# A nanobody against GrpE, side chain by side chain

A glutamate set between a glycine and a proline marks our site on GrpE, a molecular chaperone from Crocosphaera watsonii. It lies in a short strand, with a second strand and several loops nearby. The binder is a nanobody of 122 residues.

Target sequence: MRPIFELLKQWGLEMKGTVGEVIPYNPQFHQLLEGGGHAEVGEPVIIRYVGYDHDHKLLYRPKVSPVKKDEETTTTTN

Starting nanobody: QVQLQESGGGLVQAGGSLRLSCAAAGRTDSIYSMGWFRQAPGKEREFVGTMNLRKGRRYYADSVKGRFIISRDNAKNTVYLQMNSLKPEDTAVYYCAAYVYNYRTGNFETYWGQGTQVTVSS

Computed backbone of the complex, before any changes:
Amino acid sequence: MRPIFELLKQWGLEMKGTVGEVIPYNPQFHQLLEGGGHAEVGEPVIIRYVGYDHDHKLLYRPKVSPVKKDEETTTTTN
Amino acid sequence: QVQLQESGGGLVQAGGSLRLSCAAAGRTDSIYSMGWFRQAPGKEREFVGTMNLRKGRRYYADSVKGRFIISRDNAKNTVYLQMNSLKPEDTAVYYCAAYVYNYRTGNFETYWGQGTQVTVSS
């Protein structure tokens, strides 16, 4: 396990992001998960899957989902 | 370009309350949002909540929703974290964070404070 990981790093392959980390959304660097909702640029998102770089070039963006807003905005209840 | 200073941490009994403050200095007009993260020993840094400074919209981790409230002062250079109904699992170093959009790179930069310790005893 460890030796294979070292060989991948020597070939310039690196994981991007940490699962569970919350970061400001930027669609240039993050991919929203299908069915996970919407986020505007700068809104907090949670990394659900790591991305990958090869030789400092992004191969796959981390996949992210939005943090839910704190609001009861559209509910009309009497 | 942005400096953050947390204050208000301390020791409190379970069920108690604390209010953390984060004062921002420097290029504060460039801050998009401010928020709070926490890190317990041996664990990864955990999101607590953020506030969009222009629209006032707030976001919280599920673990603190309904107990913690982010607010700001009229000068918009200080944000607060009101922590109520504190539990031993809330024990951590609490970090203030600021998200600044860099128009030249098209990316966000995150600025961190040095942290303030919160200890909740059972």

All structures here are computed, as is every verdict on whether a substitution strengthens, weakens or maintains binding; nothing is measured. Numbering runs sequentially along each chain and follows no antibody scheme. Substitutions are always in the binder, and each candidate is built from the best design so far and compared with it.

## The binder loops and target Lys69

The first candidate combines R57W in CDR2 with Y103S in CDR3. Binder Arg57 lies against target Lys69, placing like charges together, while Tyr103 has no lasting contact. With both installed, the nanobody is predicted to be a superior binder, and both are carried forward. Trp57 still rests on Lys69, Ser103 stays clear of the target, and binder Tyr99 gains contact with target Ile23. Relief of charge repulsion is a likely reason, though neither substitution is tested alone.

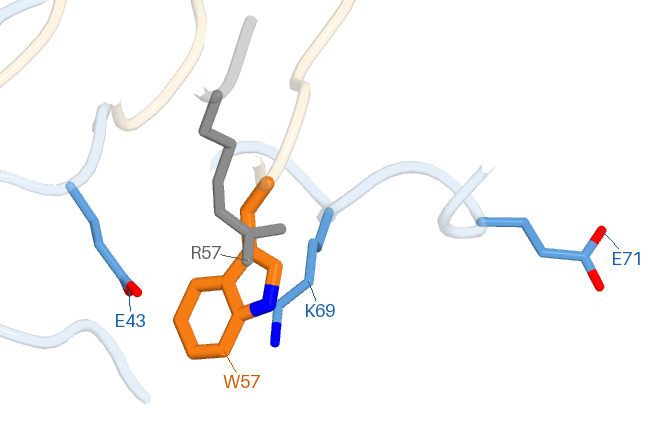
R57W near target Glu43, Lys69 and Glu71, with the old side chain gray, the new one orange and target residues blue. Here and below, any dashes link polar atoms that lie close in one sampled model; some don't hold up in repeat predictions, and the text doesn't count them.

Next come W57R, at the contact with target Lys69, and R104S, at a CDR3 position with no regular partner. This variant, set against the best design so far, is a weaker binder in the model. The like charges meet again, binder Tyr59 loses target Lys68, and binder Tyr99 loses target Ile23. This fits a preference for a neutral residue at 57, although R104S may contribute.

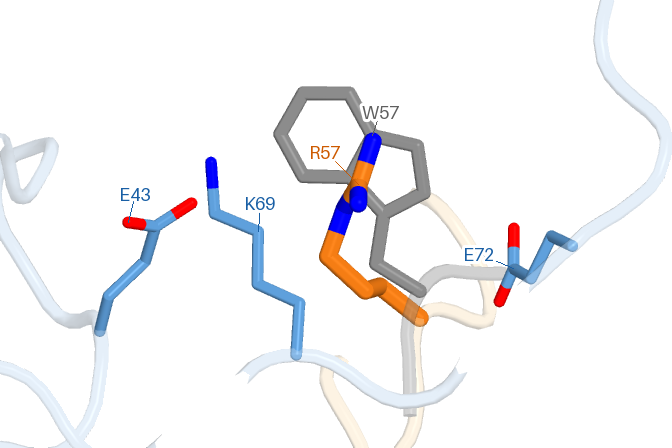
W57R near target Glu43, Lys69 and Glu72.

## Around target Pro24 and Pro44

Y59R, Y99R, N107H and F108Y alter a broad area. In CDR2, Tyr59 hydrogen-bonds to target Glu43 and lies against Pro44, Val67, Lys68 and Lys69. In CDR3, Tyr99 covers target Ile23 and Pro24, Asn107 bonds to Asn26 and touches Phe29, and Phe108 meets Pro24, Val41 and Gly42. The predicted call: far worse. No reliable binding pose emerges, and the loss cannot be assigned to one substitution.

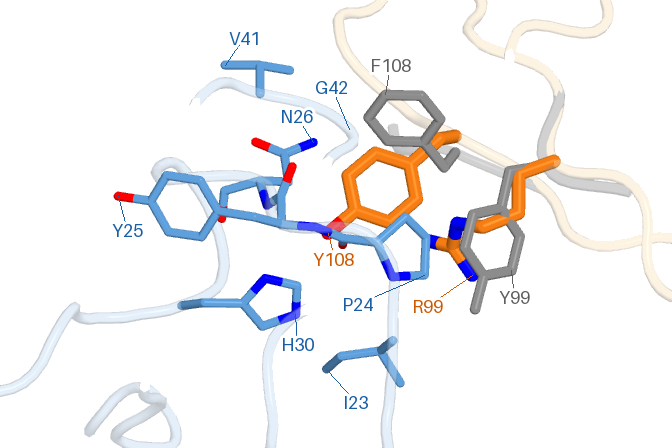
F108Y and Y99R laid onto the earlier pose, near target Ile23, Pro24, Asn26, Val41 and Gly42.

F108Y alone adds a hydroxyl to the ring that sits on target Pro24, Val41 and Gly42. With it installed, the binder is expected to be far inferior. Its placement becomes uncertain. In this arrangement of the interface, the hydroxyl may lack room or a hydrogen-bond partner.

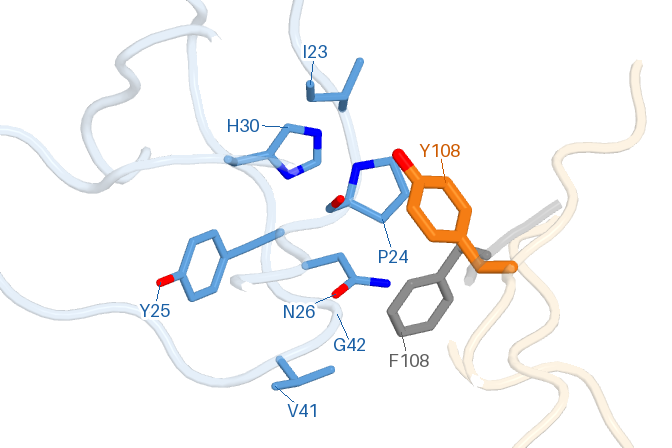
F108Y laid onto the earlier pose, near target Pro24, Tyr25, Val41 and Gly42.

R58N changes a CDR2 residue whose backbone bonds to that of target Asp70, and Y99G removes the ring over target Ile23 and Pro24. This variant is modelled as a much weaker binder, with no dependable pose. Glycine gives up packing surface and loosens a loop, which may matter, but R58N could share the cost.

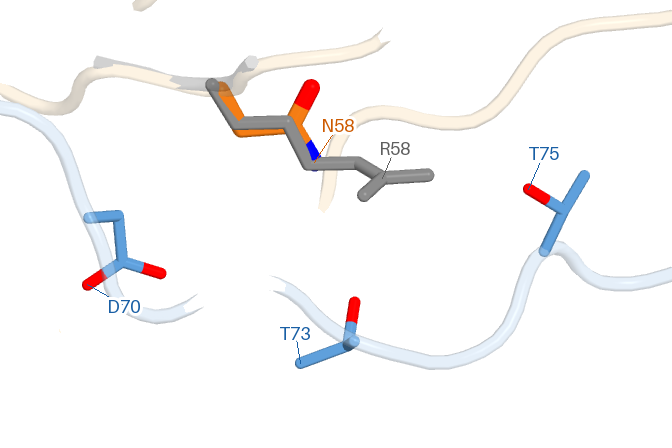
R58N laid onto the earlier pose, near target Asp70, Thr73 and Thr75.

Consider Y32W, R58K, Y59K and F108L together. Tyr32, in CDR1, bonds to the backbone of target Val41 and touches Gly42. The others contact target Asp70, the stretch around Glu43 and Lys69, and the Pro24 patch, respectively. The computed call: far worse. The complex is too uncertain to read, though a lysine at 59 would plausibly be repelled by target Lys68 and Lys69.

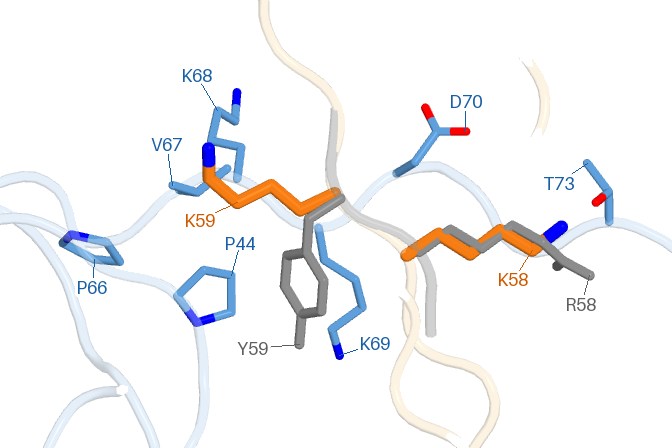
Y59K and R58K laid onto the earlier pose, near target Pro44, Val67, Lys68, Lys69 and Asp70.

## CDR3, its neighbours and the target Asn26 loop

N107L replaces the amide that bonds to target Asn26 and touches Phe29. With leucine installed, the binder is predicted to be inferior. Leu107 keeps the Phe29 contact, but the hydrogen bond goes, as does the contact between binder Tyr99 and target Ile23. Similar size apparently cannot make up for lost polarity.

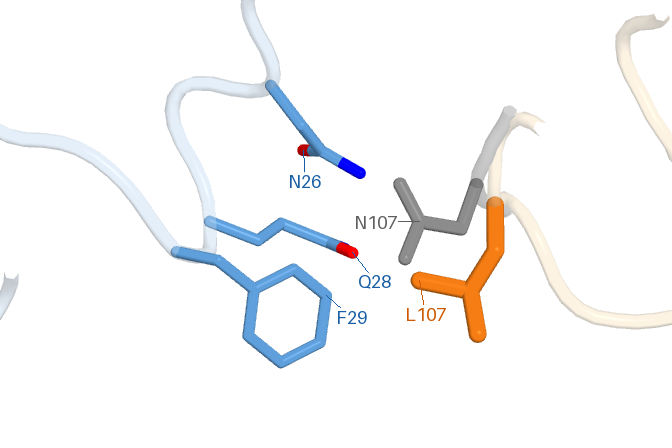
N107L near target Asn26, Gln28 and Phe29.

Y32F removes the hydroxyl from the tyrosine bonded to the target Val41 backbone, while F108Y adds one to the ring on the Pro24 patch. The variant, set against the best design so far, is expected to bind much more weakly. No clear pose is found. F108Y alone already does this, so we learn little about Y32F.

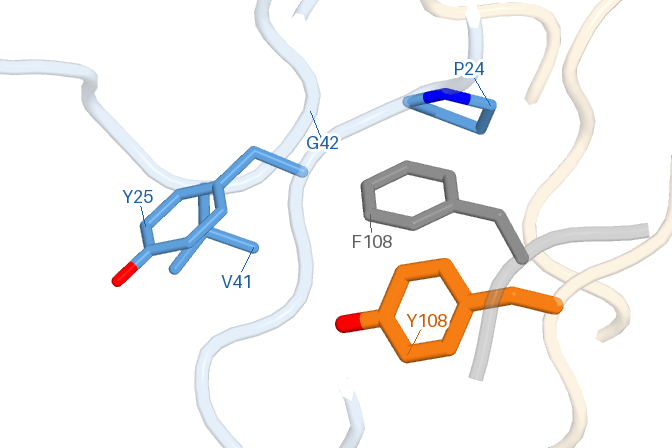
F108Y laid onto the earlier pose, near target Pro24, Tyr25, Val41 and Gly42.

T105D puts a negative charge at a CDR3 position without a consistent target contact. The predicted call: about the same, so Thr105 stays. Asp105 only grazes target Gln28 and Phe29, and probably remains mostly in water.

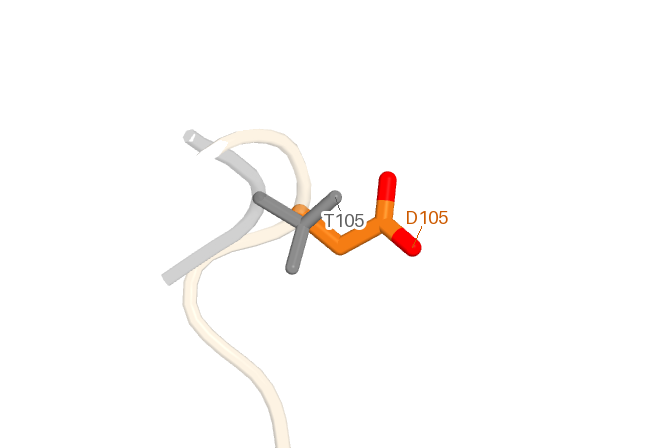
T105D, with no target residue near enough to be drawn.

N52T, W57R, V100T and S103Y span CDR2 and CDR3. Of the residues replaced, only Trp57 has a steady partner, target Lys69. With these installed, the binder is computed to be far inferior, and its pose is unresolved. Two substitutions merely restore starting residues, so N52T or V100T may add to the harm, perhaps by altering loop shape.

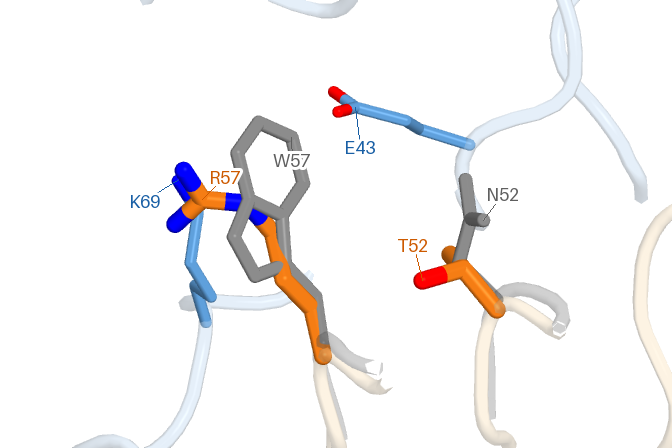
W57R and N52T laid onto the earlier pose, near target Glu43 and Lys69.

T105V changes a residue that stands clear of the target, and N107P replaces the partner of target Asn26 and Phe29. This variant is a weaker binder by prediction. Val105 finds no partner, and Pro107 keeps Phe29 without the hydrogen bond. Binder Tyr99 again loses target Ile23. The resemblance to N107L points toward position 107, without isolating it.

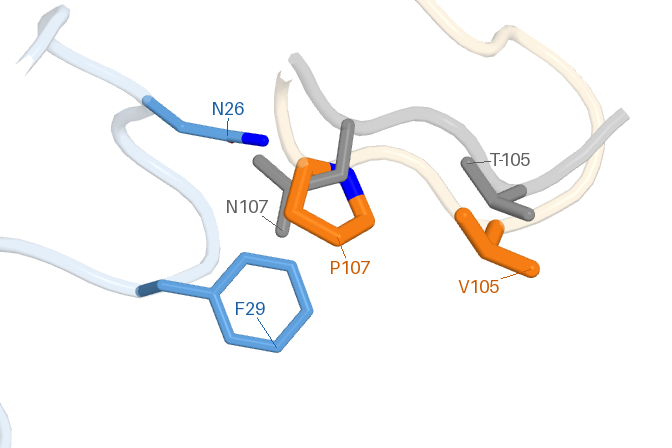
N107P and T105V near target Asn26 and Phe29.

The next candidate carries N52T, Y99I, V100S and N107G. Asn52 and Val100 have no stable contacts, Tyr99 covers target Ile23 and Pro24, and Asn107 meets target Asn26 and Phe29. The modelled call: far worse. No pose can be trusted. Giving up both a ring and an amide may leave CDR3 poorly anchored.

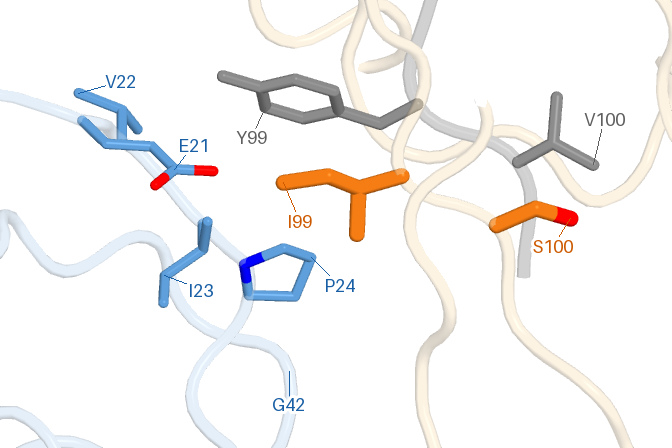
Y99I and V100S near target Val22, Ile23, Pro24 and Gly42.

## Along the target Lys69 and Asn26 loops

Y59E replaces the tyrosine that bonds to target Glu43 and lies across Pro44 and Val67 through Lys69. With glutamate installed, the binder is predicted to be far inferior. The model cannot place it reliably. Although the nearby lysines might welcome an acid, glutamate lacks the ring's broad surface and would probably repel Glu43.

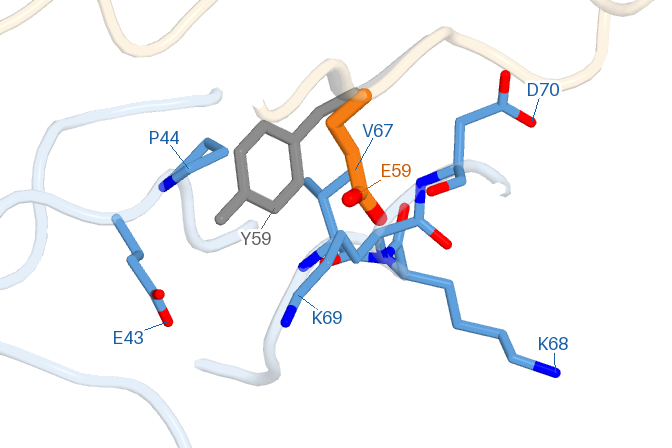
Y59E laid onto the earlier pose, near target Glu43, Pro44, Val67, Lys68 and Lys69.

R58G removes the side chain from the residue paired with the backbone of target Asp70. The variant, set against the best design so far, is a weaker binder in the calculation, and its pose is doubtful. Glycine can still make backbone bonds, but its flexibility may make the pairing harder to hold.

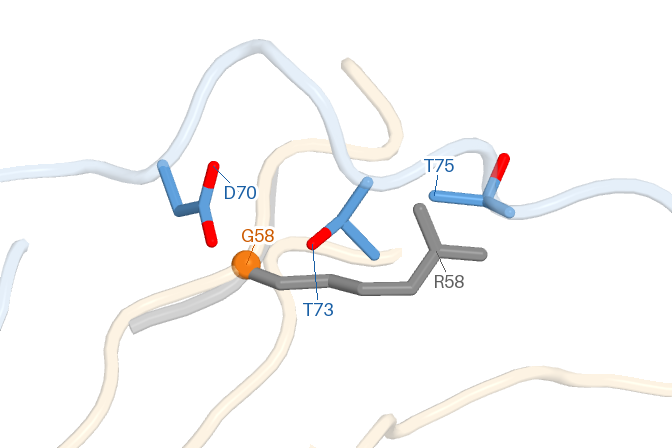
R58G near target Asp70, Thr73 and Thr75.

N107I puts a branched hydrocarbon in place of the amide that meets target Asn26 and Phe29. The predicted call: worse. Ile107 only brushes Asn26, and binder Tyr99 loses target Ile23. Like leucine and proline, isoleucine offers no side-chain hydrogen bond, which is probably their common shortcoming.

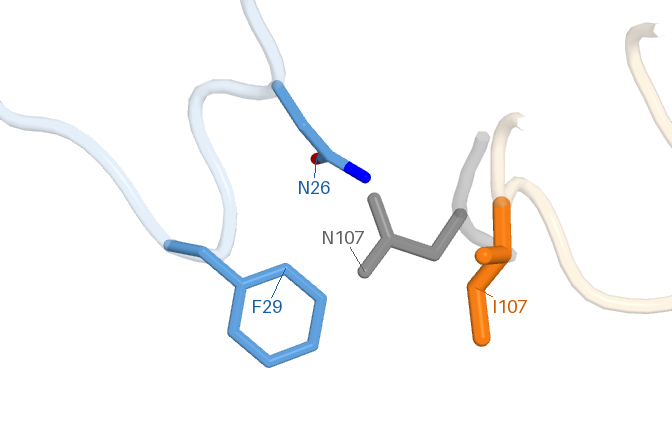
N107I near target Asn26 and Phe29.

## The target Glu43 strand and its surroundings

T50W enlarges a CDR2 residue resting on target Pro44. With tryptophan installed, the binder is expected to be superior, and T50W is carried forward. Trp50 keeps Pro44 and bonds to the backbone of target Gly42, a job suited to an indole, which combines a flat face with an NH donor.

The pose also shifts. Binder Ser33 now bonds to the Gly42 backbone, and Trp57 reaches target Glu40 and Glu43. Binder Tyr32 gives up its bond to Val41 and its packing on Gly42, and Tyr99 leaves Ile23. The gain may therefore reflect the whole rearrangement.

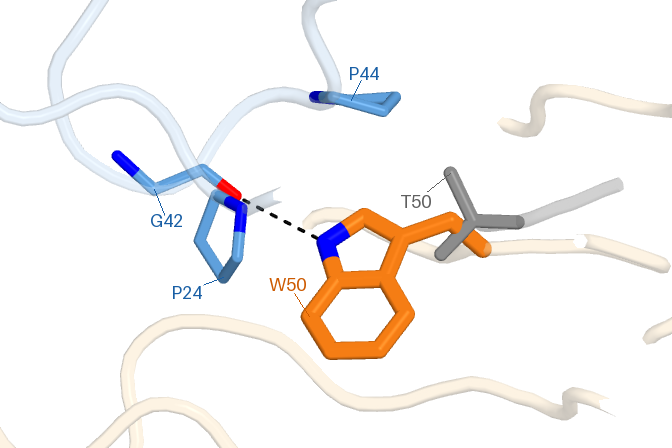
T50W near target Pro24, Gly42 and Pro44.

G56N and R58V both lie in CDR2. Gly56 skims target Thr73, while Arg58 rests on Thr73 and pairs with the Asp70 backbone. This variant is predicted to be a much weaker binder. The pose moves, Asn56 grazes target Thr74, and Val58 keeps the backbone bond but loses Thr73. That bond alone seems insufficient, and the arginine side chain, the glycine's freedom or both may matter.

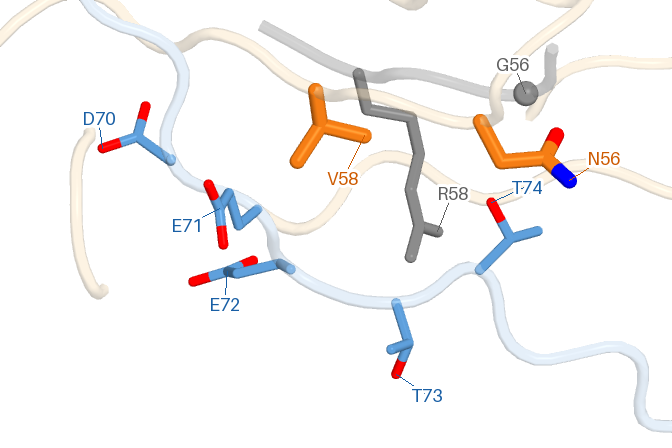
R58V and G56N near target Asp70, Thr73 and Thr74.

G56R alone replaces the glycine that skims target Thr73. The computed call: worse. Arg56 makes only glancing contact with target Thr73 and Thr77, while binder Arg58 gains packing and a hydrogen bond with Thr77. These contacts do not explain the loss; the loop may prefer a shape that glycine adopts easily.

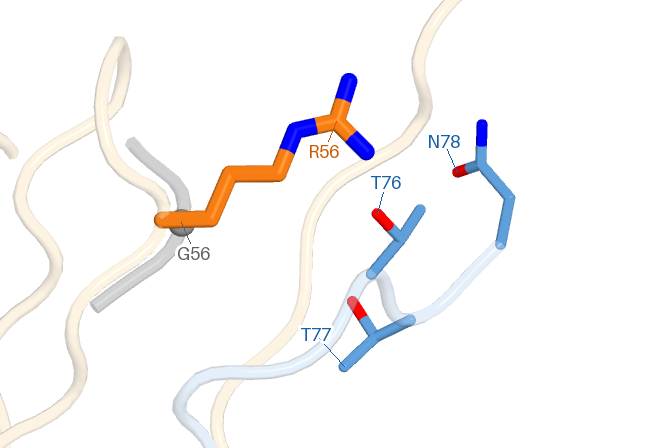
G56R near target Thr76, Thr77 and Asn78.

Now take Y32N, N52I, Y99F and F108Y. In the current pose, Tyr32 grazes target Val41 and Asn52 grazes Glu43. Tyr99 lies on target Pro24 and Gly42 and bonds to Asn26, while Phe108 rests on Val41. With all four installed, the binder is predicted to be superior, and all are kept.

Ile52 now lies against target Gly42 and Glu43, Phe99 covers Pro24, Asn26 and Gly42, and Tyr108 keeps Val41. Asn32 remains marginal. Binder Phe47 gains target Pro44, Trp50 gains Pro24, and Asn107 bonds to Gln28, while Ser33 loses its bond to Gly42. Closer packing may explain the gain, but no substitution can take individual credit. F108Y, so costly earlier, is accommodated here, perhaps because position 108 no longer presses on Pro24 and Gly42.

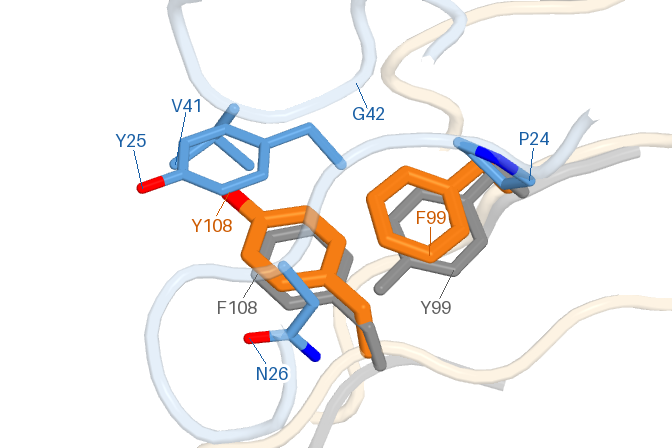
Y99F and F108Y near target Pro24, Tyr25, Asn26, Val41 and Gly42.

## What this target wants

This last candidate is the best overall, carrying Y32N, T50W, N52I, R57W, Y99F, Y103S and F108Y. It is predicted to bind far better than the starting nanobody, with moderate confidence in the modelled interface.

Final nanobody: QVQLQESGGGLVQAGGSLRLSCAAAGRTDSINSMGWFRQAPGKEREFVGWMILRKGWRYYADSVKGRFIISRDNAKNTVYLQMNSLKPEDTAVYYCAAFVYNSRTGNYETYWGQGTQVTVSS

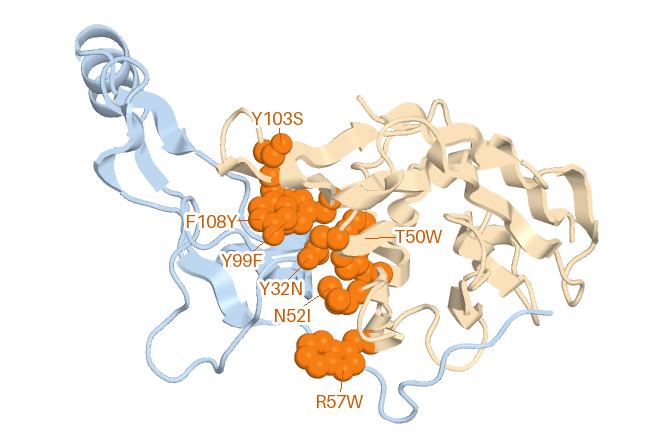
The whole final complex, target pale blue and binder pale orange, with side chains that differ from the start as orange spheres.

The predictions favor aromatic cover for target Pro24 and Pro44, supplied by binder Phe47, Trp50, Tyr59 and Phe99. Trp50 and Tyr59 also make hydrogen bonds, to the Gly42 backbone and to Glu43 respectively, and the nonpolar Ile52 packs on that same strand. Beside target Lys69, they favor a large neutral residue such as Trp57.

At the edges, the favored design keeps Arg58 and Gly56 beside the target Asp70 loop, a salt bridge from binder Lys55 to target Glu40, and the amide of binder Asn107 facing target Asn26 or Gln28.

The predictions argue against charged replacements for Tyr59, nonpolar residues at 107 and glycine at 58. Less directly, they discourage a positive charge at 57 and loss of the ring at 99. At 108 they favor an aromatic ring against target Val41, with tyrosine acceptable only alongside other changes, so a substitution has to be judged in the design that carries it.